# A nanobody against PTS sugar transporter subunit IIA

We start with a nanobody whose CDR3 loop lies across the helices and loops of its target, with CDR1 and CDR2 alongside. The target is PTS sugar transporter subunit IIA from Eisenbacteria bacterium, possibly just one domain of it. Every structure and binding effect we discuss is computed, and none is measured.

Target sequence: MTAMTLGTAPIGYDLSLCIPNLKAKGKESALAEMVSAAHLAGAIREPDLLLELLRVRERVGSTALGKGVAIPSARSVTVLAPRLVLGRTARGIEWGAADGHPVTLIFMALAPGEWREEAFHGLIARAAAVARLQRNRHRLLSAPSPEAVAEVLRGASA

Starting nanobody: QVQLVESGGGLVQAGGSLRLSCTASGRTSDLYFSAWFRQAPGKERDRVSAIDLDDGSTWYHDSVKGRFTISRDNAKNTVYLQMNSLKPEDTAVYYCAALDWARISPYGPEWYWGQGTQVTVSS

Computed backbone of the complex, before any changes:
Amino acid sequence: MTAMTLGTAPIGYDLSLCIPNLKAKGKESALAEMVSAAHLAGAIREPDLLLELLRVRERVGSTALGKGVAIPSARSVTVLAPRLVLGRTARGIEWGAADGHPVTLIFMALAPGEWREEAFHGLIARAAAVARLQRNRHRLLSAPSPEAVAEVLRGASA
Amino acid sequence: QVQLVESGGGLVQAGGSLRLSCTASGRTSDLYFSAWFRQAPGKERDRVSAIDLDDGSTWYHDSVKGRFTISRDNAKNTVYLQMNSLKPEDTAVYYCAALDWARISPYGPEWYWGQGTQVTVSS
């Protein structure tokens, strides 16, 4: 998938890449759980390398946007196709958000290493556009299944 | 882009009050969060108070709770910090900051910053 396809279809997500009940209690373990799921789904290779890239990025500054949302991201040769991995947790995870709210929705934005920077920014911007609307956050948090999550994401991309 | 301009700083006696203002100009429609930070000499820049520009919810550092009040006037693109019962330890440069949905990148949400306004509280 190339940057040119992001504007004509829902952001590339897969039902196996939705983790509706993250077991992780902290940021580091949440990133690891989501990377492991992406690896098992065949979306990435070298999960330890990708996880380290994500951890290094978080040390530069929090990827939490506020309002219970984080968008951790990586552009890496370890990513086989652009992916948006959705992680959800009702308990909330401390992520260093400016508004002090724990994160309950994580949009992990993964792009192949050959992507141009503008396309990678576009992937992140599309995730942010979904997340900025309270109705989208509410519907994602209350969705009863990965299929319902996918329906919300499809509708939000229209 | 967005520019933030602070005003209202100055010299005040302990126990006194000041009201800081922060006015945003430029493309402001996607701003969603604003905060006041302060930096005393030799110290790190610390968040003092914050406000969600959509729902009005607020946050305060423990050292200022009950004394400082953050508020907003969305029609004027302005955020205020009312500082009452000022103490010498409140002396710092106060910076206004804001987050913008349009400025979310792989490097995270990036703050816009004002130039700062000096607040000095004398004994």

Numbering is sequential along each chain. In CDR3, the binder's W101, I104 and P109 gather around the target's L65, while P106 rests against a helix. Aspartates in CDR1 and CDR2 pair with the target's R132 and K67, and the binder's F33, R47 and W111 meet the target's A98.

Each round makes one substitution in the best binder so far, the incumbent.

## CDR3 and the patch around A98

We begin with Y107→K in CDR3, where the tyrosine's backbone hydrogen-bonds to the target's R57. The predicted outcome for engagement of the target is an improvement, and we carry K107 forward. Lysine keeps the same backbone bond, so the contacts don't explain the gain. Perhaps a flexible chain suits this spot better than a ring.

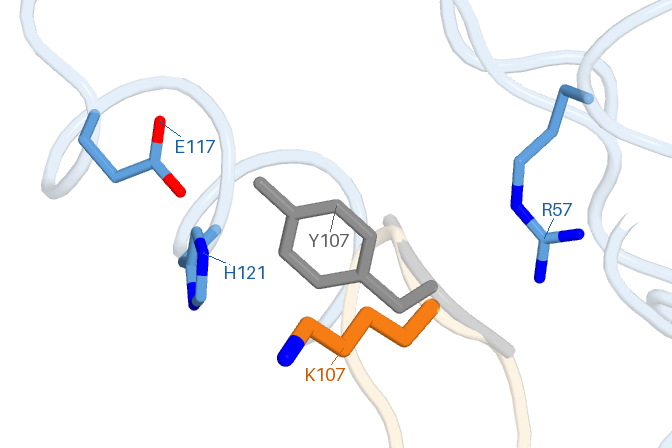
Y107→K near the target's R57, E117 and H121, with the old side chain gray, the new one orange and target residues blue. The close-ups each come from a single predicted structure, whose polar contacts are dashed; the discussion ignores those that don't recur across predictions.

Two residues along, P109→F replaces a proline that now rests on the target's A64 and L65. The predicted affinity trails the incumbent's by a wide margin, so proline stays. No reliable pose emerges. Proline is compact and restricts the backbone, and a phenyl ring may both crowd the site and loosen the loop.

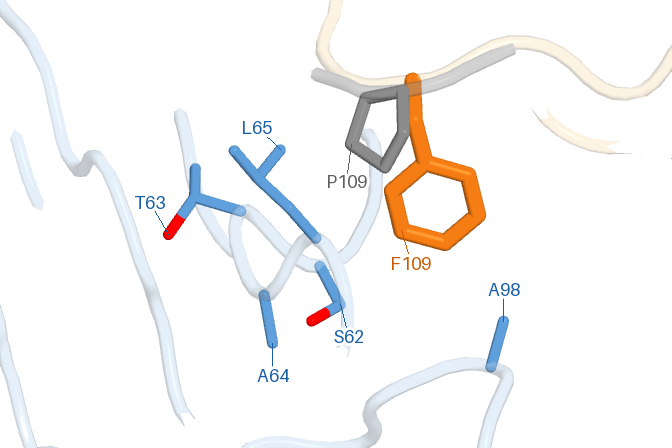
P109→F beside the target's T63, A64 and L65.

Over in CDR1, F33→Y adds a hydroxyl to a ring lying against the target's A98 and D99. The computed affinity stays about where it was, and we keep phenylalanine. Tyrosine preserves the packing and hydrogen-bonds to the backbone of A98, while the binder's W101 picks up the target's A131. The new bond may only repay the cost of taking the hydroxyl out of water.

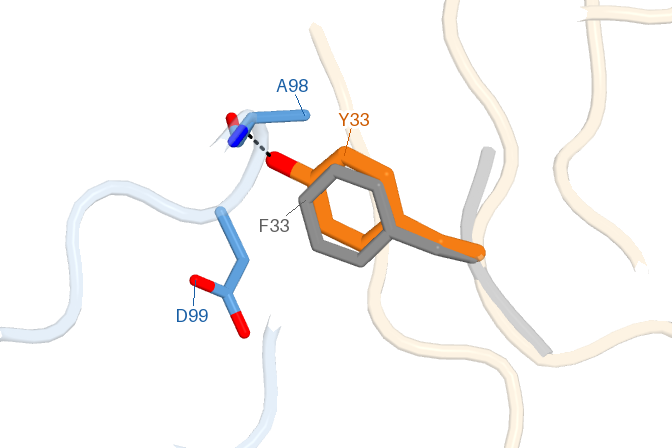
F33→Y with the target's A98 and D99.

## K67 and the neighboring helices

In CDR2, D54→N removes the charge from a residue that forms a salt bridge with the target's K67. Versus the incumbent, this design is predicted to bind worse, and we set it aside. Asparagine still hydrogen-bonds to K67, and the binder's D30 gains some packing on the target's R132. Since the two side chains are so alike in shape, the charge is probably what matters.

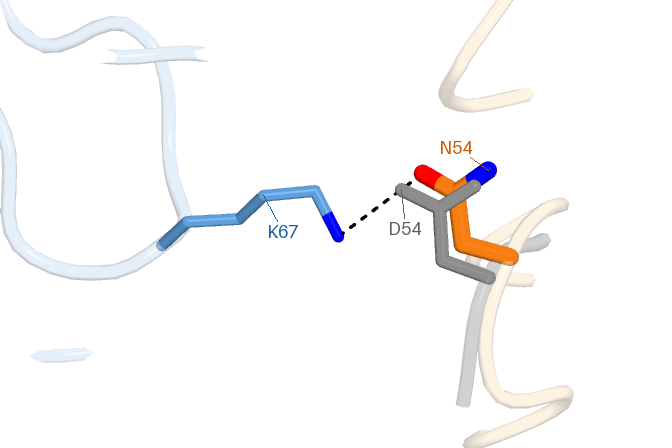
D54→N next to the target's K67.

W101→F shrinks a CDR3 side chain that spans the target's L65, K67 and R132. In the model, this seems to disfavor complex formation, so tryptophan remains. Phenylalanine holds on to R132 alone. It apparently takes the broader indole ring to reach from that helix across to the loop bearing L65 and K67.

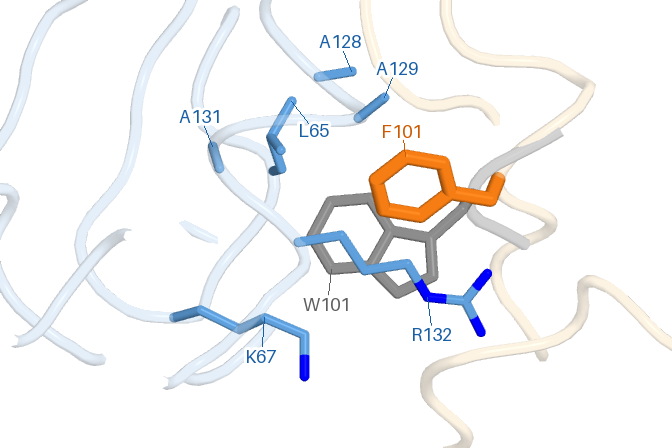
W101→F among the target's L65, K67, A128 and R132.

Now consider P106→I. This CDR3 proline nestles against the target's F120, H121 and I124, and its backbone hydrogen-bonds to R57. The predicted outcome is a large loss, and the incumbent stands. Yet isoleucine keeps all those contacts and adds the target's E117, so the contacts offer little explanation. One possibility is that proline holds the loop in its binding shape.

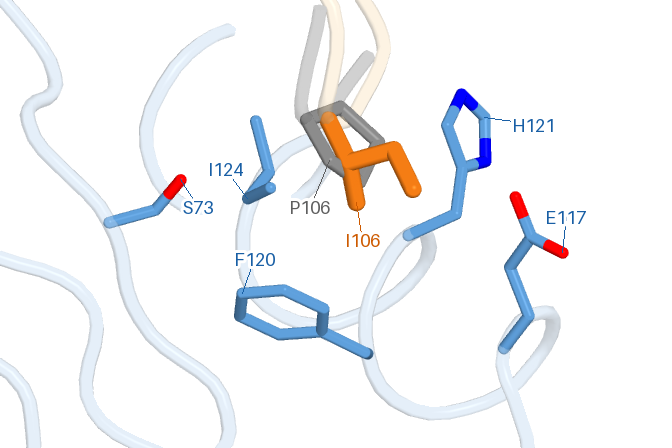
P106→I against the target's E117, F120, H121 and I124.

## Around L65

L99→Y alters a residue near the base of CDR3 that only grazes the target's L65 and A98. The modelled affinity falls far short of the incumbent's, and we keep leucine. The variant cannot be placed on the target with confidence. Leucine may support the loop from within, in a space too small for tyrosine.

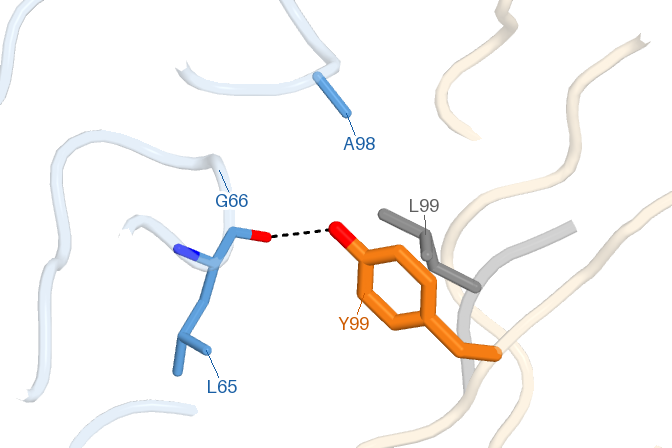
L99→Y near the target's L65, G66 and A98.

In CDR1, Y32→F takes the hydroxyl off a tyrosine that hydrogen-bonds to the backbone of the target's L65 and leans on K67. Predicted affinity falls steeply, so we discard the substitution. Phenylalanine cannot make that bond and merely brushes the two residues. The hydroxyl likely anchors the ring to this loop.

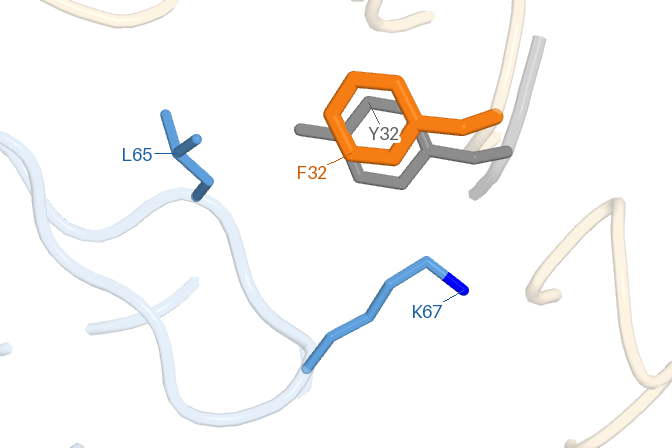
Y32→F beside the target's L65 and K67.

We return to the tryptophan covering the target's L65, K67 and R132, this time with W101→V. The variant is expected to bind far worse than the incumbent, which we retain. There is no trustworthy pose to inspect, but the trend is suggestive: phenylalanine costs something, and the much smaller valine costs more. This position appears to need a broad side chain.

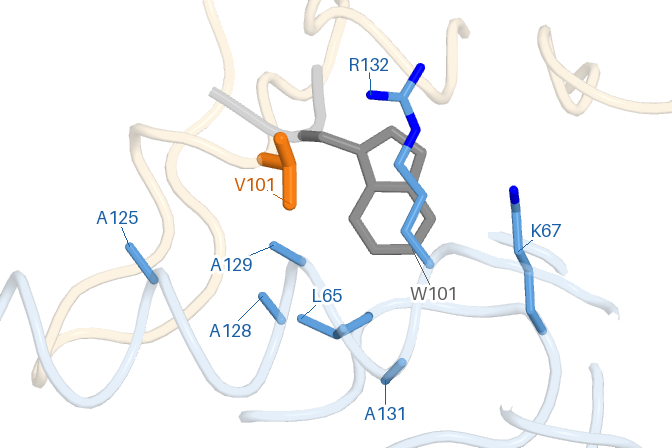
W101→V with the target's L65, K67, A128 and R132.

P109→M puts a flexible, nonpolar chain in place of the proline on the target's A64 and L65. By the prediction, this strongly disfavors complex formation, and proline again stays. Methionine touches the same residues, so lost contact is not the explanation. Together with the phenylalanine result, this suggests that proline's compact shape or backbone restraint is what counts.

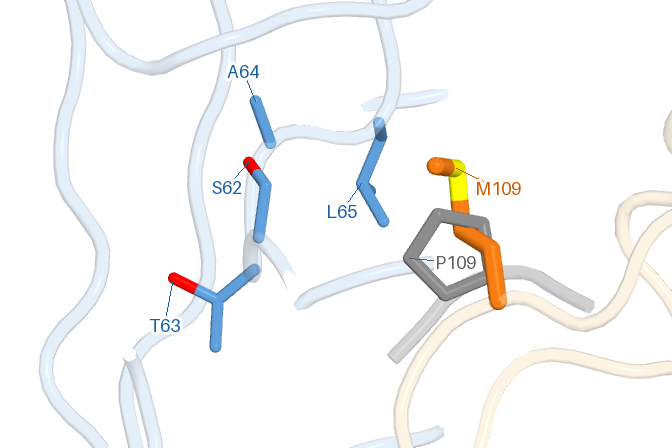
P109→M alongside the target's S62, T63, A64 and L65.

## The R57 edge

K107→M swaps the lysine, whose backbone bonds to the target's R57, for an uncharged chain of similar length. The computed outcome is essentially no change, and K107 remains. The backbone bond survives, as it has with every residue here. Because methionine does about as well, lysine's earlier advantage over tyrosine is unlikely to come from its charge.

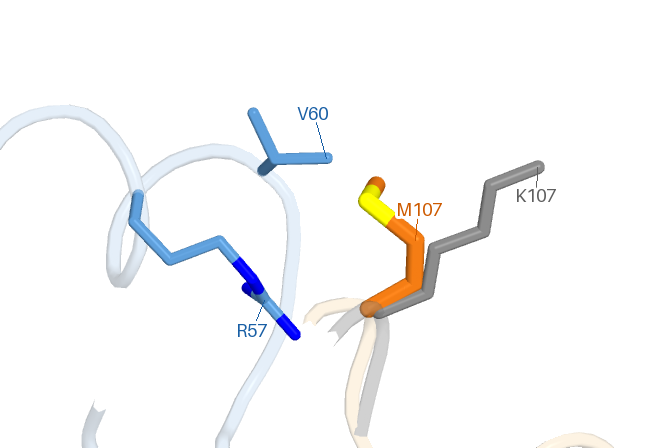
K107→M near the target's R57 and V60.

Next door, G108→R adds a long, charged side chain where glycine makes only glancing contact with the target's R57 and S62. The predicted affinity lags far behind the incumbent's, so glycine stays. No dependable pose is found. Arginine could crowd the site or repel R57, and the turn may need backbone angles that glycine adopts most easily.

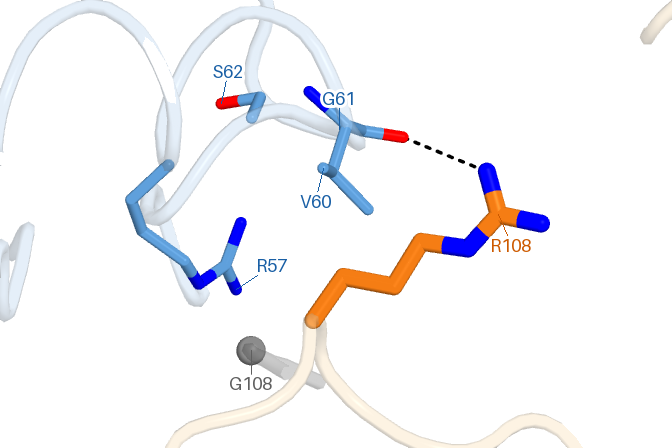
G108→R by the target's R57, V60, G61 and S62.

## From K67 to R132

D52→Y replaces the other CDR2 aspartate that forms a salt bridge with the target's K67. The modelled affinity drops sharply, and we keep aspartate. Tyrosine lies against the target's K67 and D99, hydrogen-bonding to D99 and to the backbone of K67. But the salt bridge is gone, and the binder's Y32 and W101 both lose their packing on K67. The new contacts apparently cannot make up for that disruption.

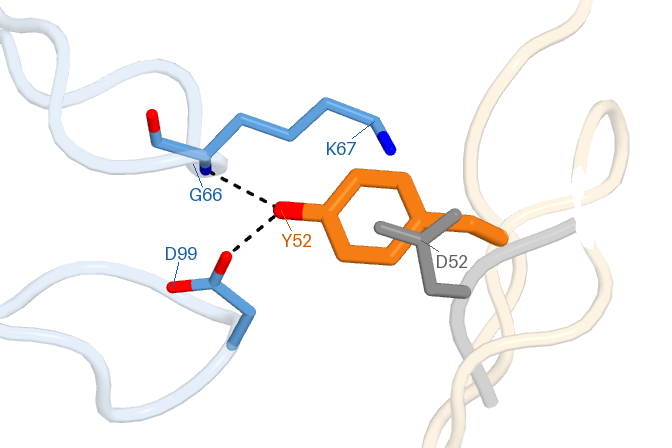
D52→Y with the target's G66, K67 and D99.

In CDR3, I104→V trims one carbon from a side chain that sits on the target's L65 and A128. This design is predicted to bind better and becomes the incumbent. Valine keeps both partners. Elsewhere, the binder's W101 gains the target's A131, while the binder's R47 loses its packing on A98. A smaller side chain may let the loop settle more comfortably against the helix, though contact with A131 also appeared with F33→Y and brought no gain there.

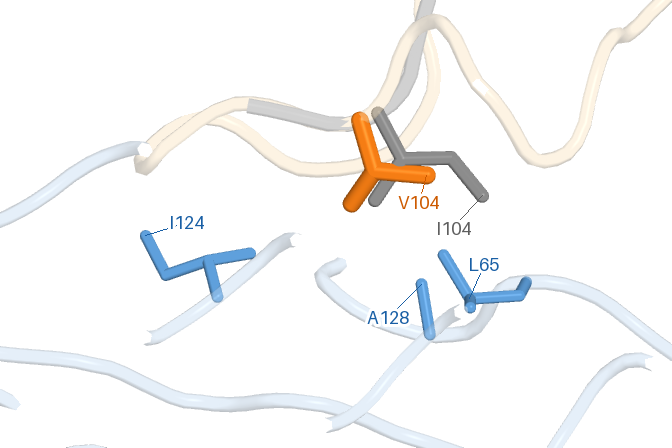
I104→V among the target's L65, I124 and A128.

Y32→S keeps a hydroxyl but removes the ring from the tyrosine that bonds to the backbone of the target's L65 and lies on L65 and K67. In the model, this seems to disfavor complex formation heavily, so tyrosine stays.

Serine touches the target's R132 instead, and the interface shifts. The binder's D30 trades its salt bridge with R132 for a backbone hydrogen bond, its R47 gains contacts with the target's A97 and A98, and its P109 loses A64. Recalling the phenylalanine variant, we can infer that position 32 needs both the hydroxyl and the ring that carries it to L65.

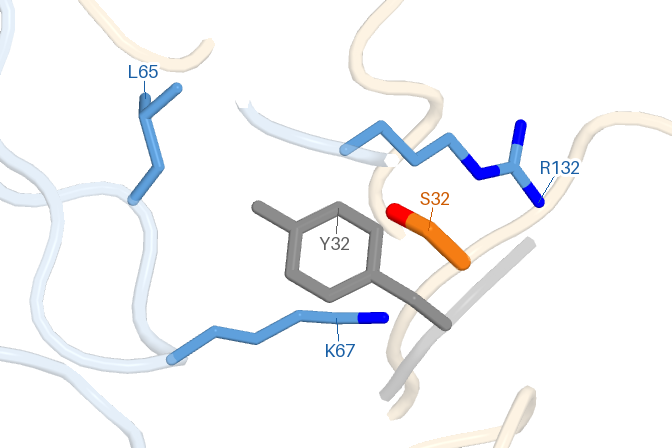
Y32→S near the target's L65, K67 and R132.

Also in CDR1, D30→P replaces the aspartate that makes the salt bridge with the target's R132. The predicted outcome is a large loss, and D30 remains. Proline rests against the arginine but has no charge to pair with it. It may also distort CDR1, and this substitution cannot separate the two effects.

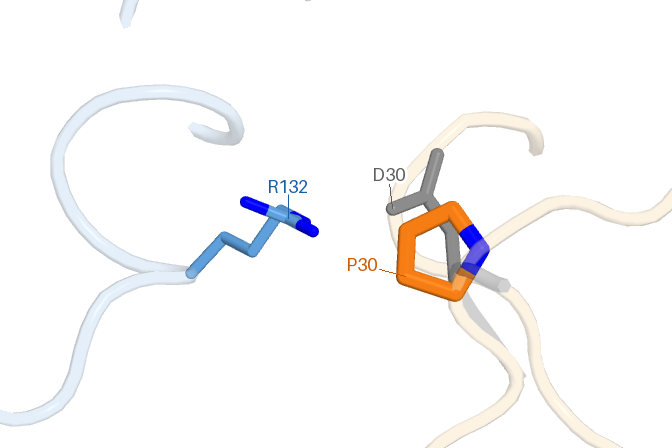
D30→P beside the target's R132.

## The A98 and D99 loop

F33→K puts a positive charge where the CDR1 phenylalanine lies against the target's A98 and D99. The expected affinity is far below the incumbent's, so we leave it behind. We might imagine lysine pairing with D99, but the model yields no convincing pose. The spot may be too enclosed for a charge, and the target's own K67 is nearby.

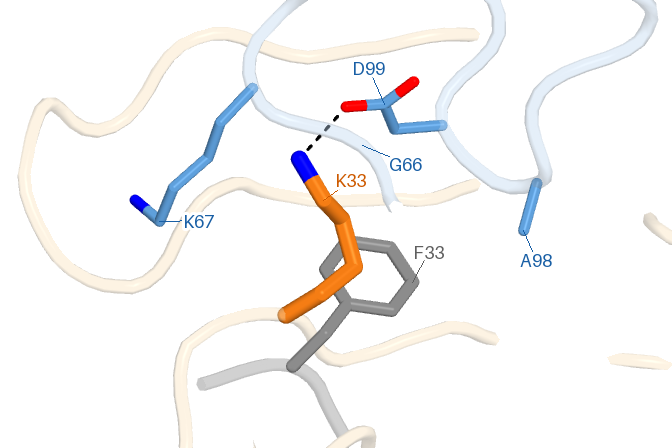
F33→K with the target's K67, A98 and D99.

F33→L exchanges that same ring on the target's A98 and D99 for a smaller, branched side chain. The predicted affinity rises, and we carry L33 forward. Leucine keeps both contacts. The binder's R47 regains its packing on the target's A98 and its W59 meets D99, although its W101 lets go of A131. Leucine plausibly preserves a nonpolar surface while leaving its neighbors room to close in.

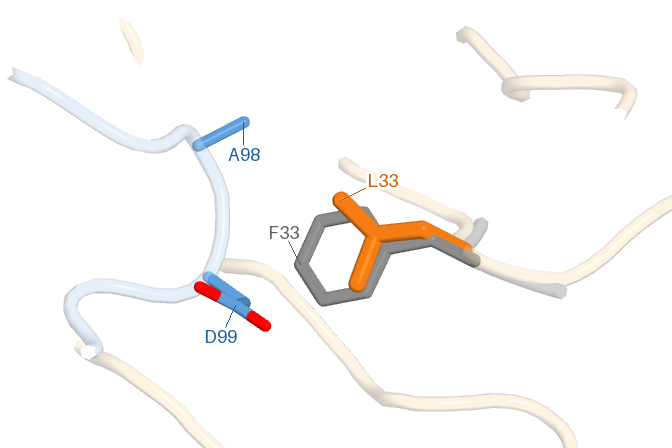
F33→L against the target's A98 and D99.

## The whole interface

The best design overall combines Y107→K, I104→V and F33→L. It is predicted to bind far better than the starting nanobody, and its interface is modelled with confidence.

Final nanobody: QVQLVESGGGLVQAGGSLRLSCTASGRTSDLYLSAWFRQAPGKERDRVSAIDLDDGSTWYHDSVKGRFTISRDNAKNTVYLQMNSLKPEDTAVYYCAALDWARVSPKGPEWYWGQGTQVTVSS

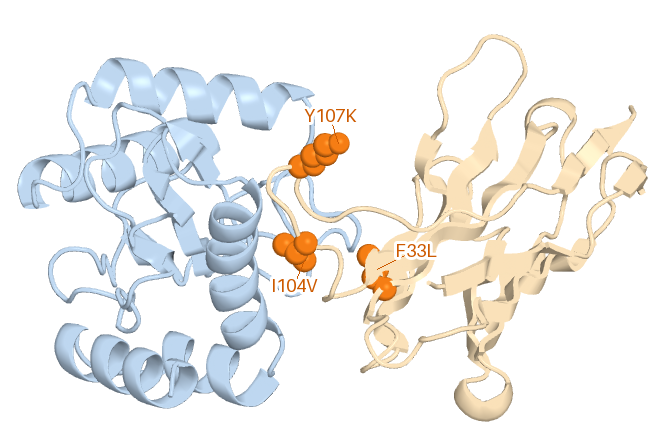
The final complex, with the target pale blue, the binder pale orange and the side chains that differ from the start as orange spheres.

So what does this target want? The predictions favor a binder that surrounds the target's L65 and K67, with tyrosine at binder position 32 to reach the backbone and tryptophan at 101 to span across to R132. They favor aspartates at 52 and 54 for the target's K67, even though 52 sits near the like charge of D99, and another at 30 for R132.

In CDR3, they favor prolines at 106 and 109, glycine at 108 and leucine at 99, probably for shape and fit. Position 107 binds the target's R57 through its backbone and accepts lysine or methionine. Modest nonpolar side chains do best at 104 and 33: valine against the target's L65 and A128, and leucine against A98 and D99. The binder's R47, W59 and W111 also line that latter patch, but go untested.

The predictions argue against removing the salt bridges, shrinking 32 or 101, replacing the CDR3 prolines, adding bulk at 99 or 108, and putting lysine at 33.